Designing an antibody Fv against a Roseiflexus bL12 domain protein

The binder covered a mostly helical surface where exposed leucine and isoleucine side chains lay among lysines, an arginine and glutamates. This surface belonged to the large ribosomal subunit protein bL12 C-terminal domain-containing protein from Roseiflexus. All structures and binding effects here were computed, and experiments would be needed to confirm them.

Target sequence: MDSLERERLSTLMKQVHLLERKVDFLLQHLHLEYQEEEPGLMVRPQIEALLKQGKQIEAIKLYRLETGLGLKEAKDAIEKIDKELKGKR

Starting design: VH: QVQLVESGPALVKPTQTLTLTCSFSGFSLSDSGIDLSWIRQPPGKALEWLALITGLDLKAYSSSLKTRLTISKDTSKSQVVLTMTNMDPVDTATYYCARTIFDDDDLFYYIDLWGRGTLVTVSS VL: QPVLTQPPSASGTPGQRVTISCSGSSSNIGDYGVSWYQQVPGTAPKLLIYGNNKRPSGVPDRFSGSKSATSASLAISGLQSEDEADYYCAADDDSSADPIVFGGGTKLTVL

The predicted pose of the binder on its target:
């Protein structure tokens, strides 16, 4: 990583920290508590429908696109959800 | 019997929008793990992936070009369309339509079939 | 710099073994299967290797692939004049979230 790339990374990290502080300020001002959900929770019903149809590949792709996470993390998450669905039967 | 055929203009002026169509036959985007990509190659330069669309209408775009790209499909015509805005002479390239396979066992995409490509020249 | 780095050129004489490297990172080659493509000048690319080391039907077994850590390698044994082409590696990349990123390409000359 050259010096220009390091400077860009440092700038981005500072921007992320500033955004985190602004979000924390807003949550505190609004008396809200952020509760972390597993990535992909908003699309969970669509993912479950795909898994019930045996469409694991499409569920992985949907999860990755909706969460922005890496492909390996998306597959691991889908396998976990699939095991949960089969366990509830 | 499996075919991918690119069509579109050979010449585009700077700032214009490019629209390319891929007509495919011998397979379906509803088949599991089969997607369709666009890839380009400037003369004498490397391959560059542009965009991908699935049978369920999920779409991925090159992180470097995503603000300029739109991909869509018409399943009834077996066609996929790429639109690229604000063309510039550096966008002169051969544009390929490509069948993309996802292997969920080993976690990777690969291209098993390429169209012949269509050369798009961007010039005044 | 490209995400996947290949030497710009390679050369060999007929019958020799030639190796083409593809250097990446943990966000791509380290986690994901590598594919290799051959492009004869004036033609579309063709799949040679997928999943690091698998050959599709119709690709001679003198083409082989391997991966170690964050680097991949294409080996061509028994080099033939028709192997003169450009060679590209490709992989998924978590950093950009691009499902396919190509290397810069290697021009192989058969002397």
């Amino acid at each position: 990583m050259d010096s220009l790339e390091r400077e860009r990374l440092s700038t981005l990290m500072k921007q992320v920290h500033l955004l985190e502080r602004k979000v924390d300020f807003l949550l505190q001002h609004l008396h809200l508590e952020y509760q972390e959900e597993e990535p992909g929770l908003m699309v969970r019903p669509q993912i479950e429908a795909l898994l019930k149809q045996g469409k694991q590949i499409e569920a992985i792709k949907l999860y990755r696109l909706e969460t922005g996470l890496g492909l390996k993390e998306a597959k691991d998450a889908i396998e976990k959800i699939d095991k949960e669905l089969k366990g509830k039967r | 019997q499996v075919q991918l055929v690119e069509s579109g203009p050979a010449l585009v002026k700077p700032t214009q929008t490019l629209t390319l169509t891929c007509s495919f036959s011998g397979f379906s985007l509803s088949d599991s793990g089969i997607d369709l990509s666009w890839i380009r190659q400037p003369p004498g330069k490397a391959l560059e992936w542009l965009a991908l669309i699935t049978g369920l209408d999920l779409k991925a775009y090159s992180s470097s070009l995503k603000t300029r790209l739109t991909i869509s499909k018409d399943t009834s015509k077996s066609q996929v369309v790429l639109t690229m805005t604000n063309m510039d002479p550096v966008d002169t390239a051969t544009y390929y339509c490509a069948r993309t396979i996802f292997d969920d066992d080993d976690l990777f995409y690969y291209i098993d079939l390429w169209g012949r490509g269509t050369l798009v020249t961007v010039s005044s | 710099q490209p995400v996947l780095t290949q030497p710009p050129s390679a050369s060999g004489t007929p019958g020799q073994r030639v190796t083409i490297s593809c250097s990446g990172s943990s966000s791509n080659i380290g986690d994901y299967g590598v594919s290799w493509y051959q492009q004869v000048p004036g033609t579309a690319p063709k799949l040679l290797i997928y999943g690091n080391n698998k050959r599709p039907s119709g690709v001679p077994d003198r083409f082989s692939g391997s991966k170690s850590a964050t680097s991949a390698s294409l080996a061509i044994s028994g080099l033939q004049s028709e192997d003169e082409a450009d060679y590209y590696c490709a992989a998924d990349d978590d950093s950009s979230a691009d499902p396919i990123v190509f290397g810069g390409g290697t021009k192989l000359t058969v002397l």

Numbering runs sequentially along each chain and follows no antibody scheme. Binder residues are marked VH or VL, and unmarked residues belong to the target.

At the start, VH L58, VH F102 and VH L107 covered nonpolar parts of the site, while VL Y32 hydrogen-bonded to the target backbone. Salt bridges joined VH D35 to K61, VL D31 to K72, and both VL D92 and VL D94 to R64. Each candidate was made from and compared with the reference, the best design so far, which was initially the starting design.

1. The candidate with VH F102->V and VL Y32->L had lower predicted affinity. VH F102 had rested against I57, K61 and L71, while VL Y32 had contacted L71 and K72 and hydrogen-bonded to their backbone. No reliable structure emerged. The smaller side chains probably gave up some of these interactions, but the blame could not be divided.

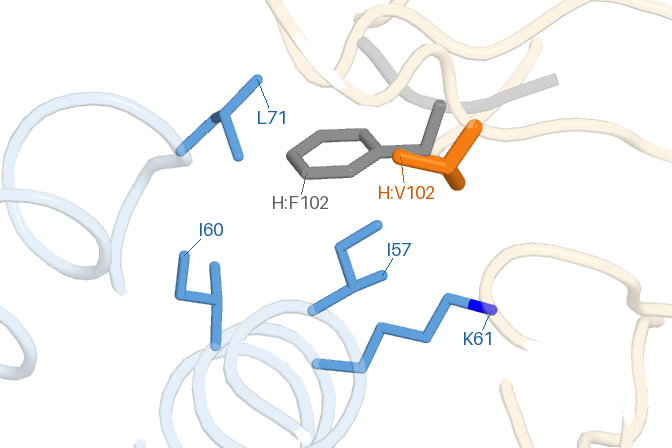
VH F102->V is shown with the old side chain in gray, the new one in orange, and target I57, I60, K61 and L71 in blue. These views use one predicted model apiece and draw its polar contacts as dashes; the text goes by what most predictions agree on, which may be fewer bonds.

2. VH T54->S with VH D104->G was predicted to be tolerated, and the reference stayed. VH position 54 only grazed K61 with either side chain. The glycine lost the aspartate's packing on I57 but kept the backbone hydrogen bond to K75, suggesting that this side chain contributed little.

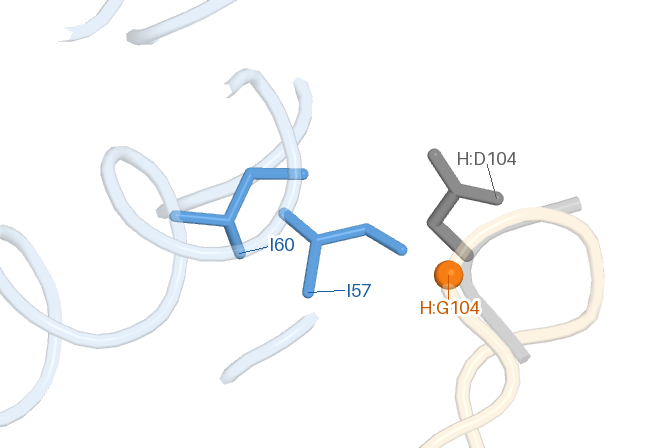
VH D104->G is shown with target I57 and I60.

3. VL P99->Q left predicted affinity about level and was not adopted. Glutamine hydrogen-bonded to R64, which proline had hardly reached, and VH Y109 gained contact with K61. A new hydrogen bond must repay the cost of displacing water, which may explain the lack of benefit.

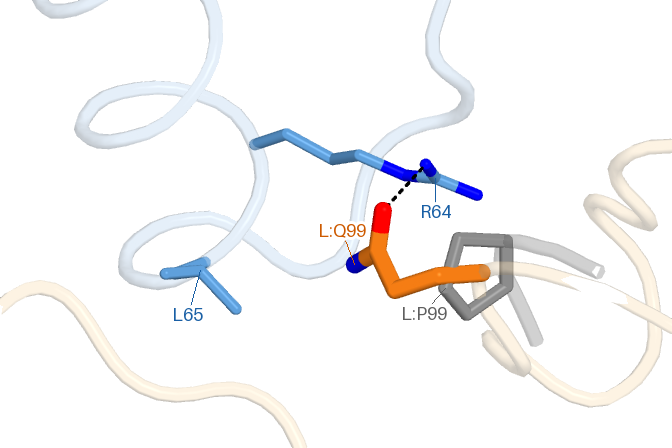
VL P99->Q appears beside target R64 and L65.

4. VH L56->W was computed to be neutral and was set aside. Leucine had leaned on E58, and tryptophan extended the contact to L50 and K55. Covering more surface was not enough in itself.

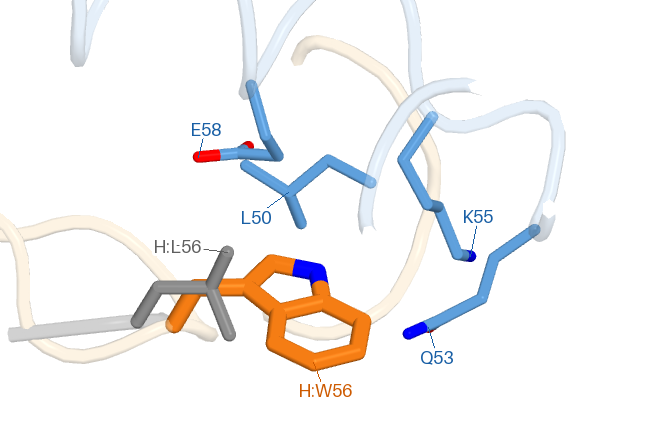
VH L56->W is drawn with target L50, Q53, K55 and E58.

5. With VL Y32->R, predicted affinity fell, and the complex could not be modelled with confidence. Arginine can donate hydrogen bonds, but its flexible chain probably reproduced the tyrosine's fit against L71 and K72 poorly. It may also have been repelled by K72.

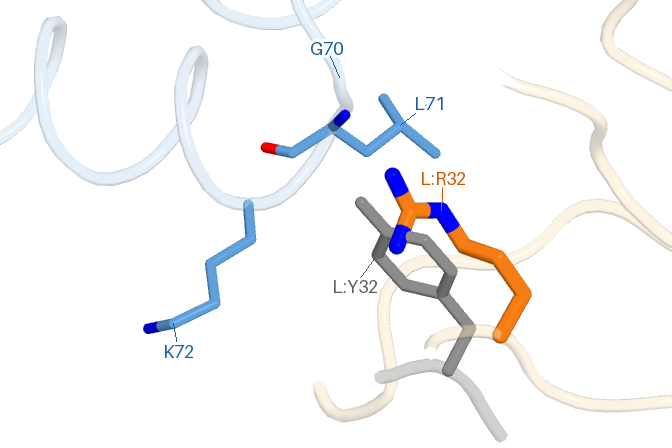
VL Y32->R is shown near target G70, L71 and K72.

6. VL P99->V was predicted to be tolerated, leaving the reference unchanged. Like proline, valine only brushed R64. Elsewhere VH Y109 gained contact with K61 and VL D94 lost its salt bridge to R64, changes that may have offset each other.

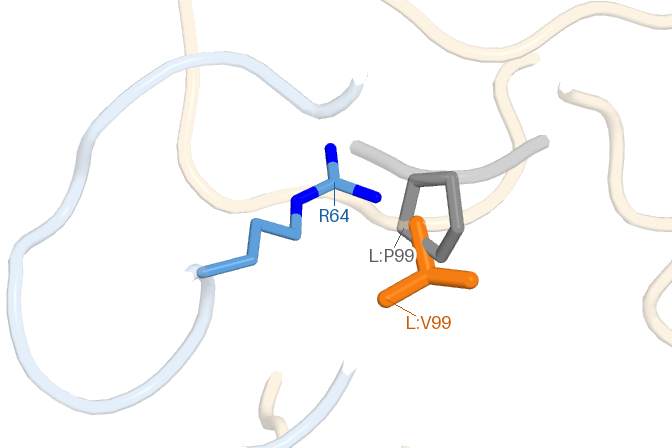
VL P99->V appears with target R64.

7. Together, VH F102->I and VH L107->D were predicted to be severely damaging. The original residues of this CDR-H3 loop had covered I57, K61, L71, K72 and K75, and their replacements could not be placed reliably. Aspartate might seem suited to nearby lysines, but lysine also has a hydrocarbon stem that leucine can lie against. Lost nonpolar contact was a plausible cause, although neither mutation was isolated.

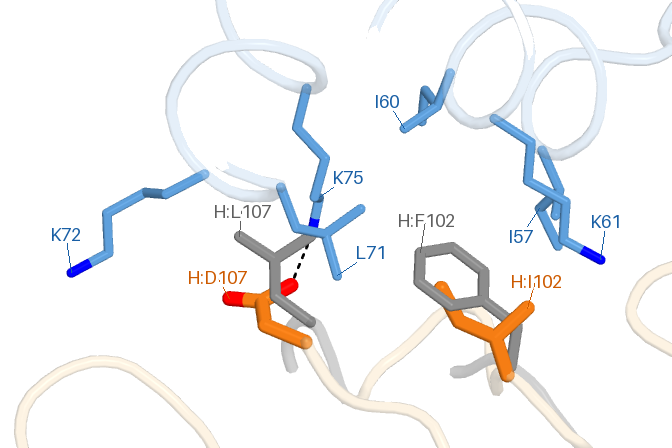
VH F102->I and VH L107->D are shown among target I57, I60, K61, L71, K72 and K75.

8. VL D94->W was predicted to destabilize the complex greatly. Aspartate had paired with R64, touched G70 and hydrogen-bonded to the backbone of L71. No dependable binding geometry was found, plausibly because a bulky, uncharged ring could not replace a small carboxylate so close to the target backbone.

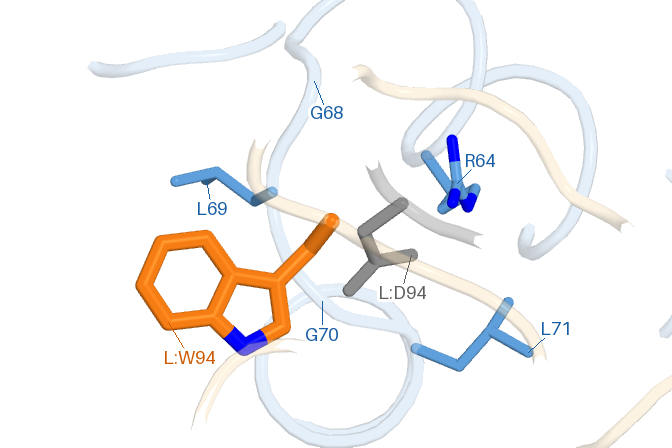
VL D94->W is drawn with target R64, G68, L69, G70 and L71.

9. Predicted affinity fell sharply with VL Y32->F, and the binder's placement became uncertain. Phenylalanine kept the ring and lacked only the hydroxyl. This pointed to the tyrosine's hydrogen bonding with the backbone of L71 and K72 as something that ring packing alone could not replace.

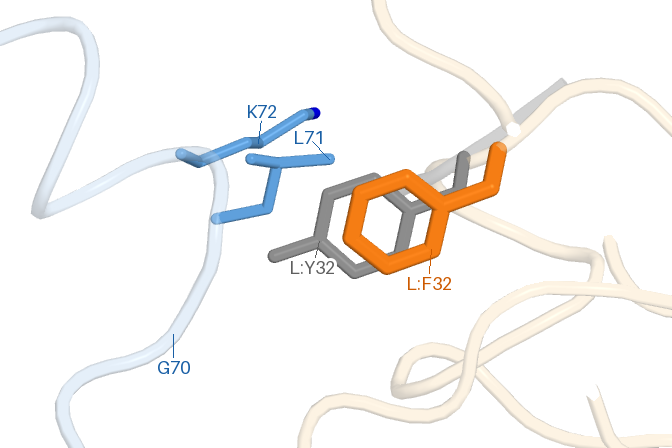
VL Y32->F is shown near target G70, L71 and K72.

10. With VL D31->R, predicted affinity rose, and this candidate became the reference. Aspartate had formed a salt bridge with K72, whereas arginine lay along K72 and paired with E73. Its length probably let it combine packing with charge pairing. VH Y109 also gained contact with K61, and the predicted gain came despite VL D94 now lying near the similarly charged E73.

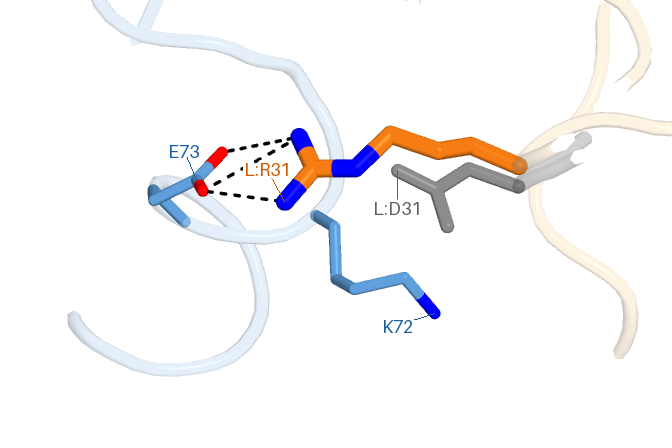
VL D31->R appears beside target K72 and E73.

11. VH F108->Y was expected neither to help nor to hurt, and was not kept. Neither ring made lasting contact with the target, so the added hydroxyl had no evident partner there.

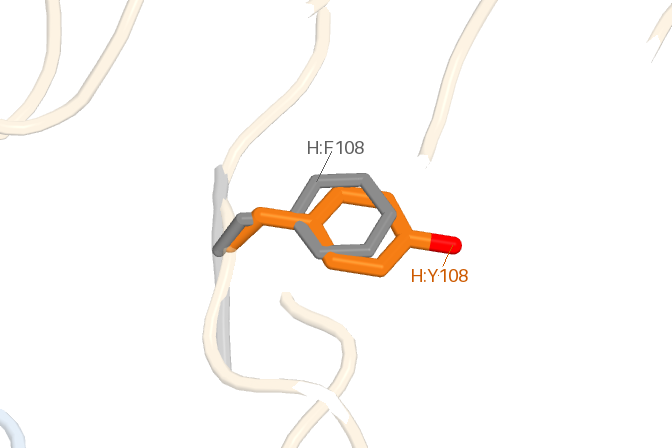
VH F108->Y is shown with no target residue close enough to draw.

12. VL R31->Y was computed to be highly unfavorable and yielded no trustworthy structure. Arginine had contacted K72 and formed a salt bridge with E73. Since the earlier aspartate had also made a salt bridge, this position appeared to need a charge that could pair with one of those neighbors.

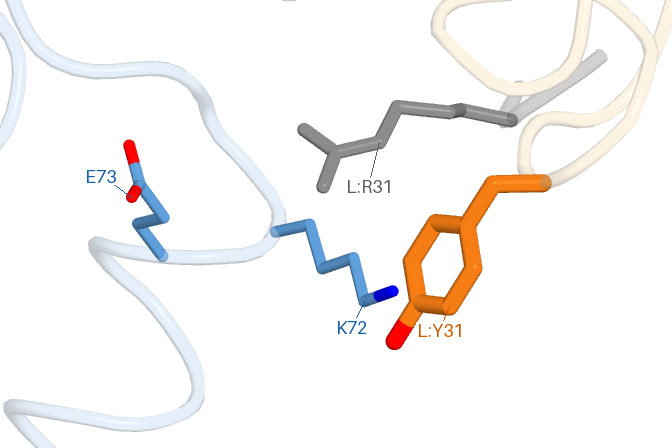
VL R31->Y appears beside target K72 and E73.

13. VL A97->Y was expected to hurt binding. Alanine had scarcely met R64, while tyrosine lay against G68 and L69 and hydrogen-bonded to the G68 backbone. However, VL D94 lost its contact with G70, so the larger residue may have made its new contacts by disturbing a more useful arrangement of CDR-L3.

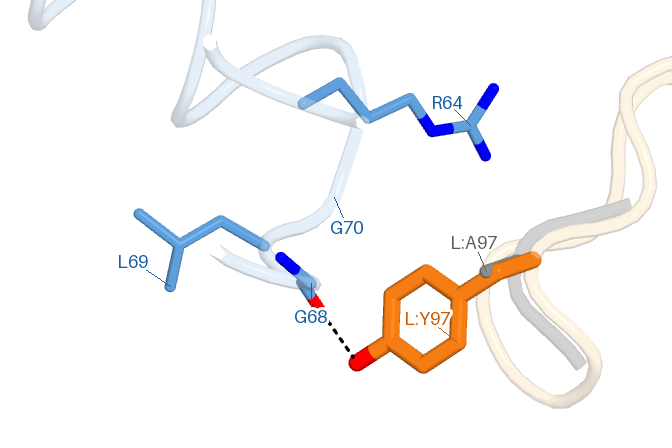
VL A97->Y is drawn with target R64, G68, L69 and G70.

14. Combining VL R31->L with VL D94->N made predicted affinity fall steeply. The mutations removed the charges that had paired with E73 and R64, respectively, and the new contacts could not be established. Lost salt bridges were a reasonable explanation, but each mutation's share remained unknown.

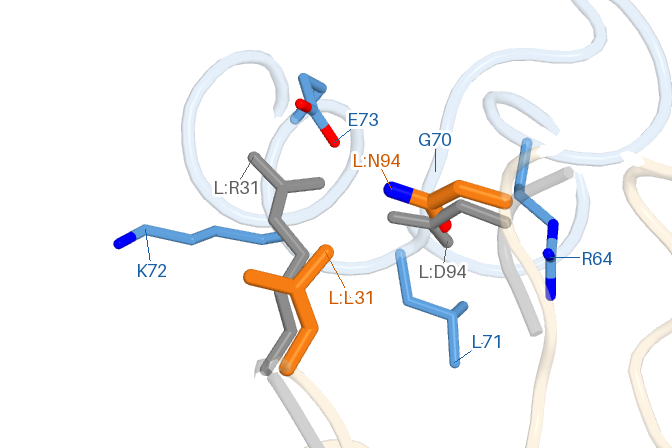
VL R31->L and VL D94->N are shown with target R64, G70, L71, K72 and E73.

15. VH G33->L was predicted to stabilize the complex and joined VL R31 in the reference. Glycine had only skirted I57, E58 and K61, whereas leucine settled against I57. Its neighbor VH S32 gained packing on I57 and a backbone hydrogen bond to K61, and VH Y109 shifted from K61 to L71. Better coverage of I57 probably outweighed the loss of the VH D104 hydrogen bond to K75 and of VL R31 packing on K72.

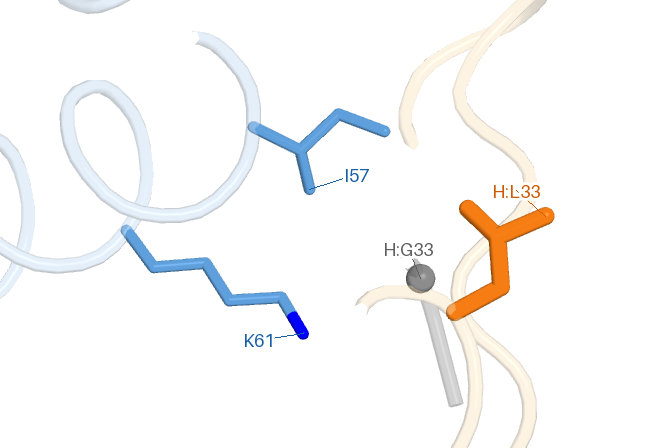
VH G33->L appears with target I57 and K61.

16. The pairing of VH L56->I with VL P99->Q was computed to be favorable, and both were carried into the reference. Isoleucine kept the contact with E58 and added nonpolar L50, glutamine hydrogen-bonded to R64, and VH Y109 left L71. The glutamine alone had been neutral in candidate 3, but in a different background, so neither mutation could take sole credit.

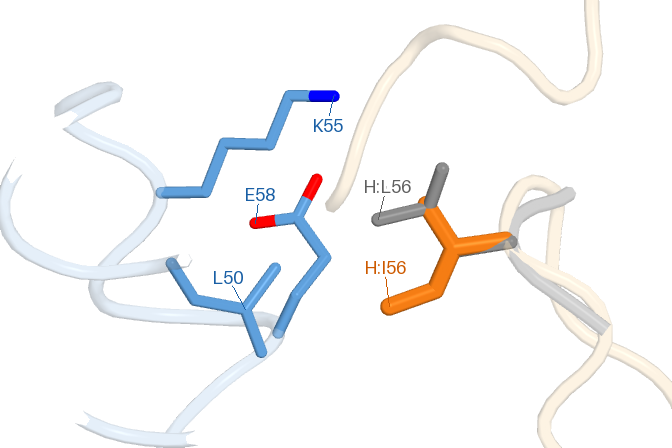
VH L56->I is drawn with target L50, K55 and E58.

17. Predicted affinity hardly moved with VH D105->K, and the reference stood. Neither side chain engaged the target steadily, which probably explained why even a charge reversal mattered so little.

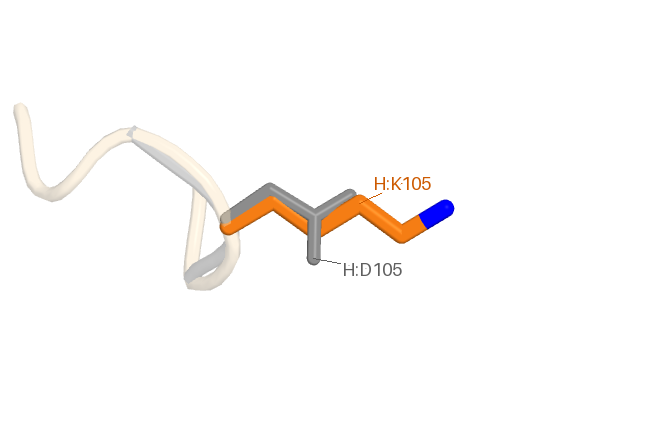
VH D105->K is shown with no target residue near enough to include.

18. VH L36->V was predicted to be tolerated but was not retained. Both residues lacked persistent target contacts, and the shorter side chain apparently left the binding surface undisturbed.

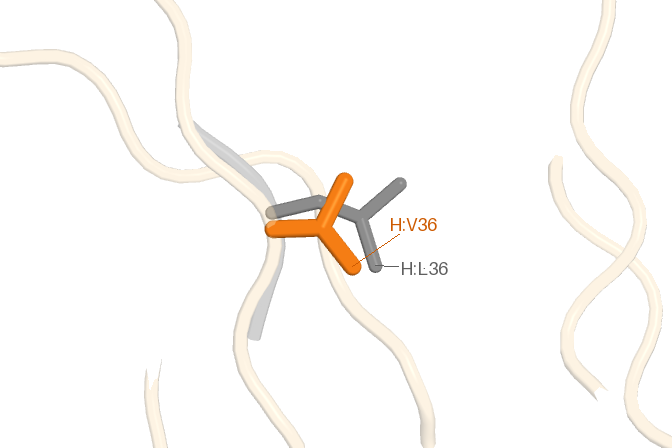
VH L36->V appears with no target residue within drawing distance.

The best design was candidate 16, which carried VH G33->L, VH L56->I, VL D31->R and VL P99->Q. Its predicted binding was far better than that of the start, although its modelled interface was only moderately certain.

Final design: VH: QVQLVESGPALVKPTQTLTLTCSFSGFSLSDSLIDLSWIRQPPGKALEWLALITGIDLKAYSSSLKTRLTISKDTSKSQVVLTMTNMDPVDTATYYCARTIFDDDDLFYYIDLWGRGTLVTVSS VL: QPVLTQPPSASGTPGQRVTISCSGSSSNIGRYGVSWYQQVPGTAPKLLIYGNNKRPSGVPDRFSGSKSATSASLAISGLQSEDEADYYCAADDDSSADQIVFGGGTKLTVL

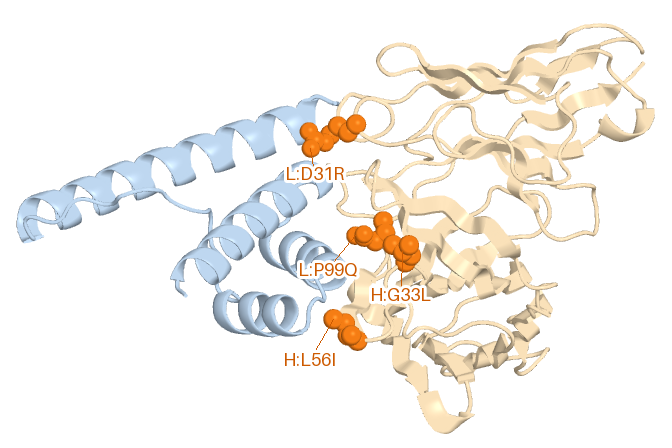
The whole final complex is shown with the target in pale blue, the binder in pale orange, and side chains that differ from the start as orange spheres.

For this target, the predictions favored nonpolar coverage combined with well-placed polar groups. Large hydrophobic residues supplied the coverage: VH L58 on K61, L62 and L65, VH F102 on I57, K61 and L71, and VH L107 on L71, K72 and K75. Leucine was preferred to glycine at VH position 33, with neighboring VH S32 then engaging I57 and K61. VH I56, on L50 and E58, was favored in combination with VL Q99, which hydrogen-bonded to R64.

Among the polar contacts, the predictions favored tyrosine at VL position 32, with its hydroxyl available to the L71 backbone, and arginine at VL position 31 to reach E73. The best design also kept the acidic VH D35 opposite K61, and VL D92 and VL D94 opposite R64. The predictions argued against losing the VL Y32 hydroxyl, leaving VL position 31 uncharged, placing large aromatics at VL positions 94 or 97, or shrinking VH F102 while making VH L107 acidic. Mutations at positions without steady target contact offered no predicted gain.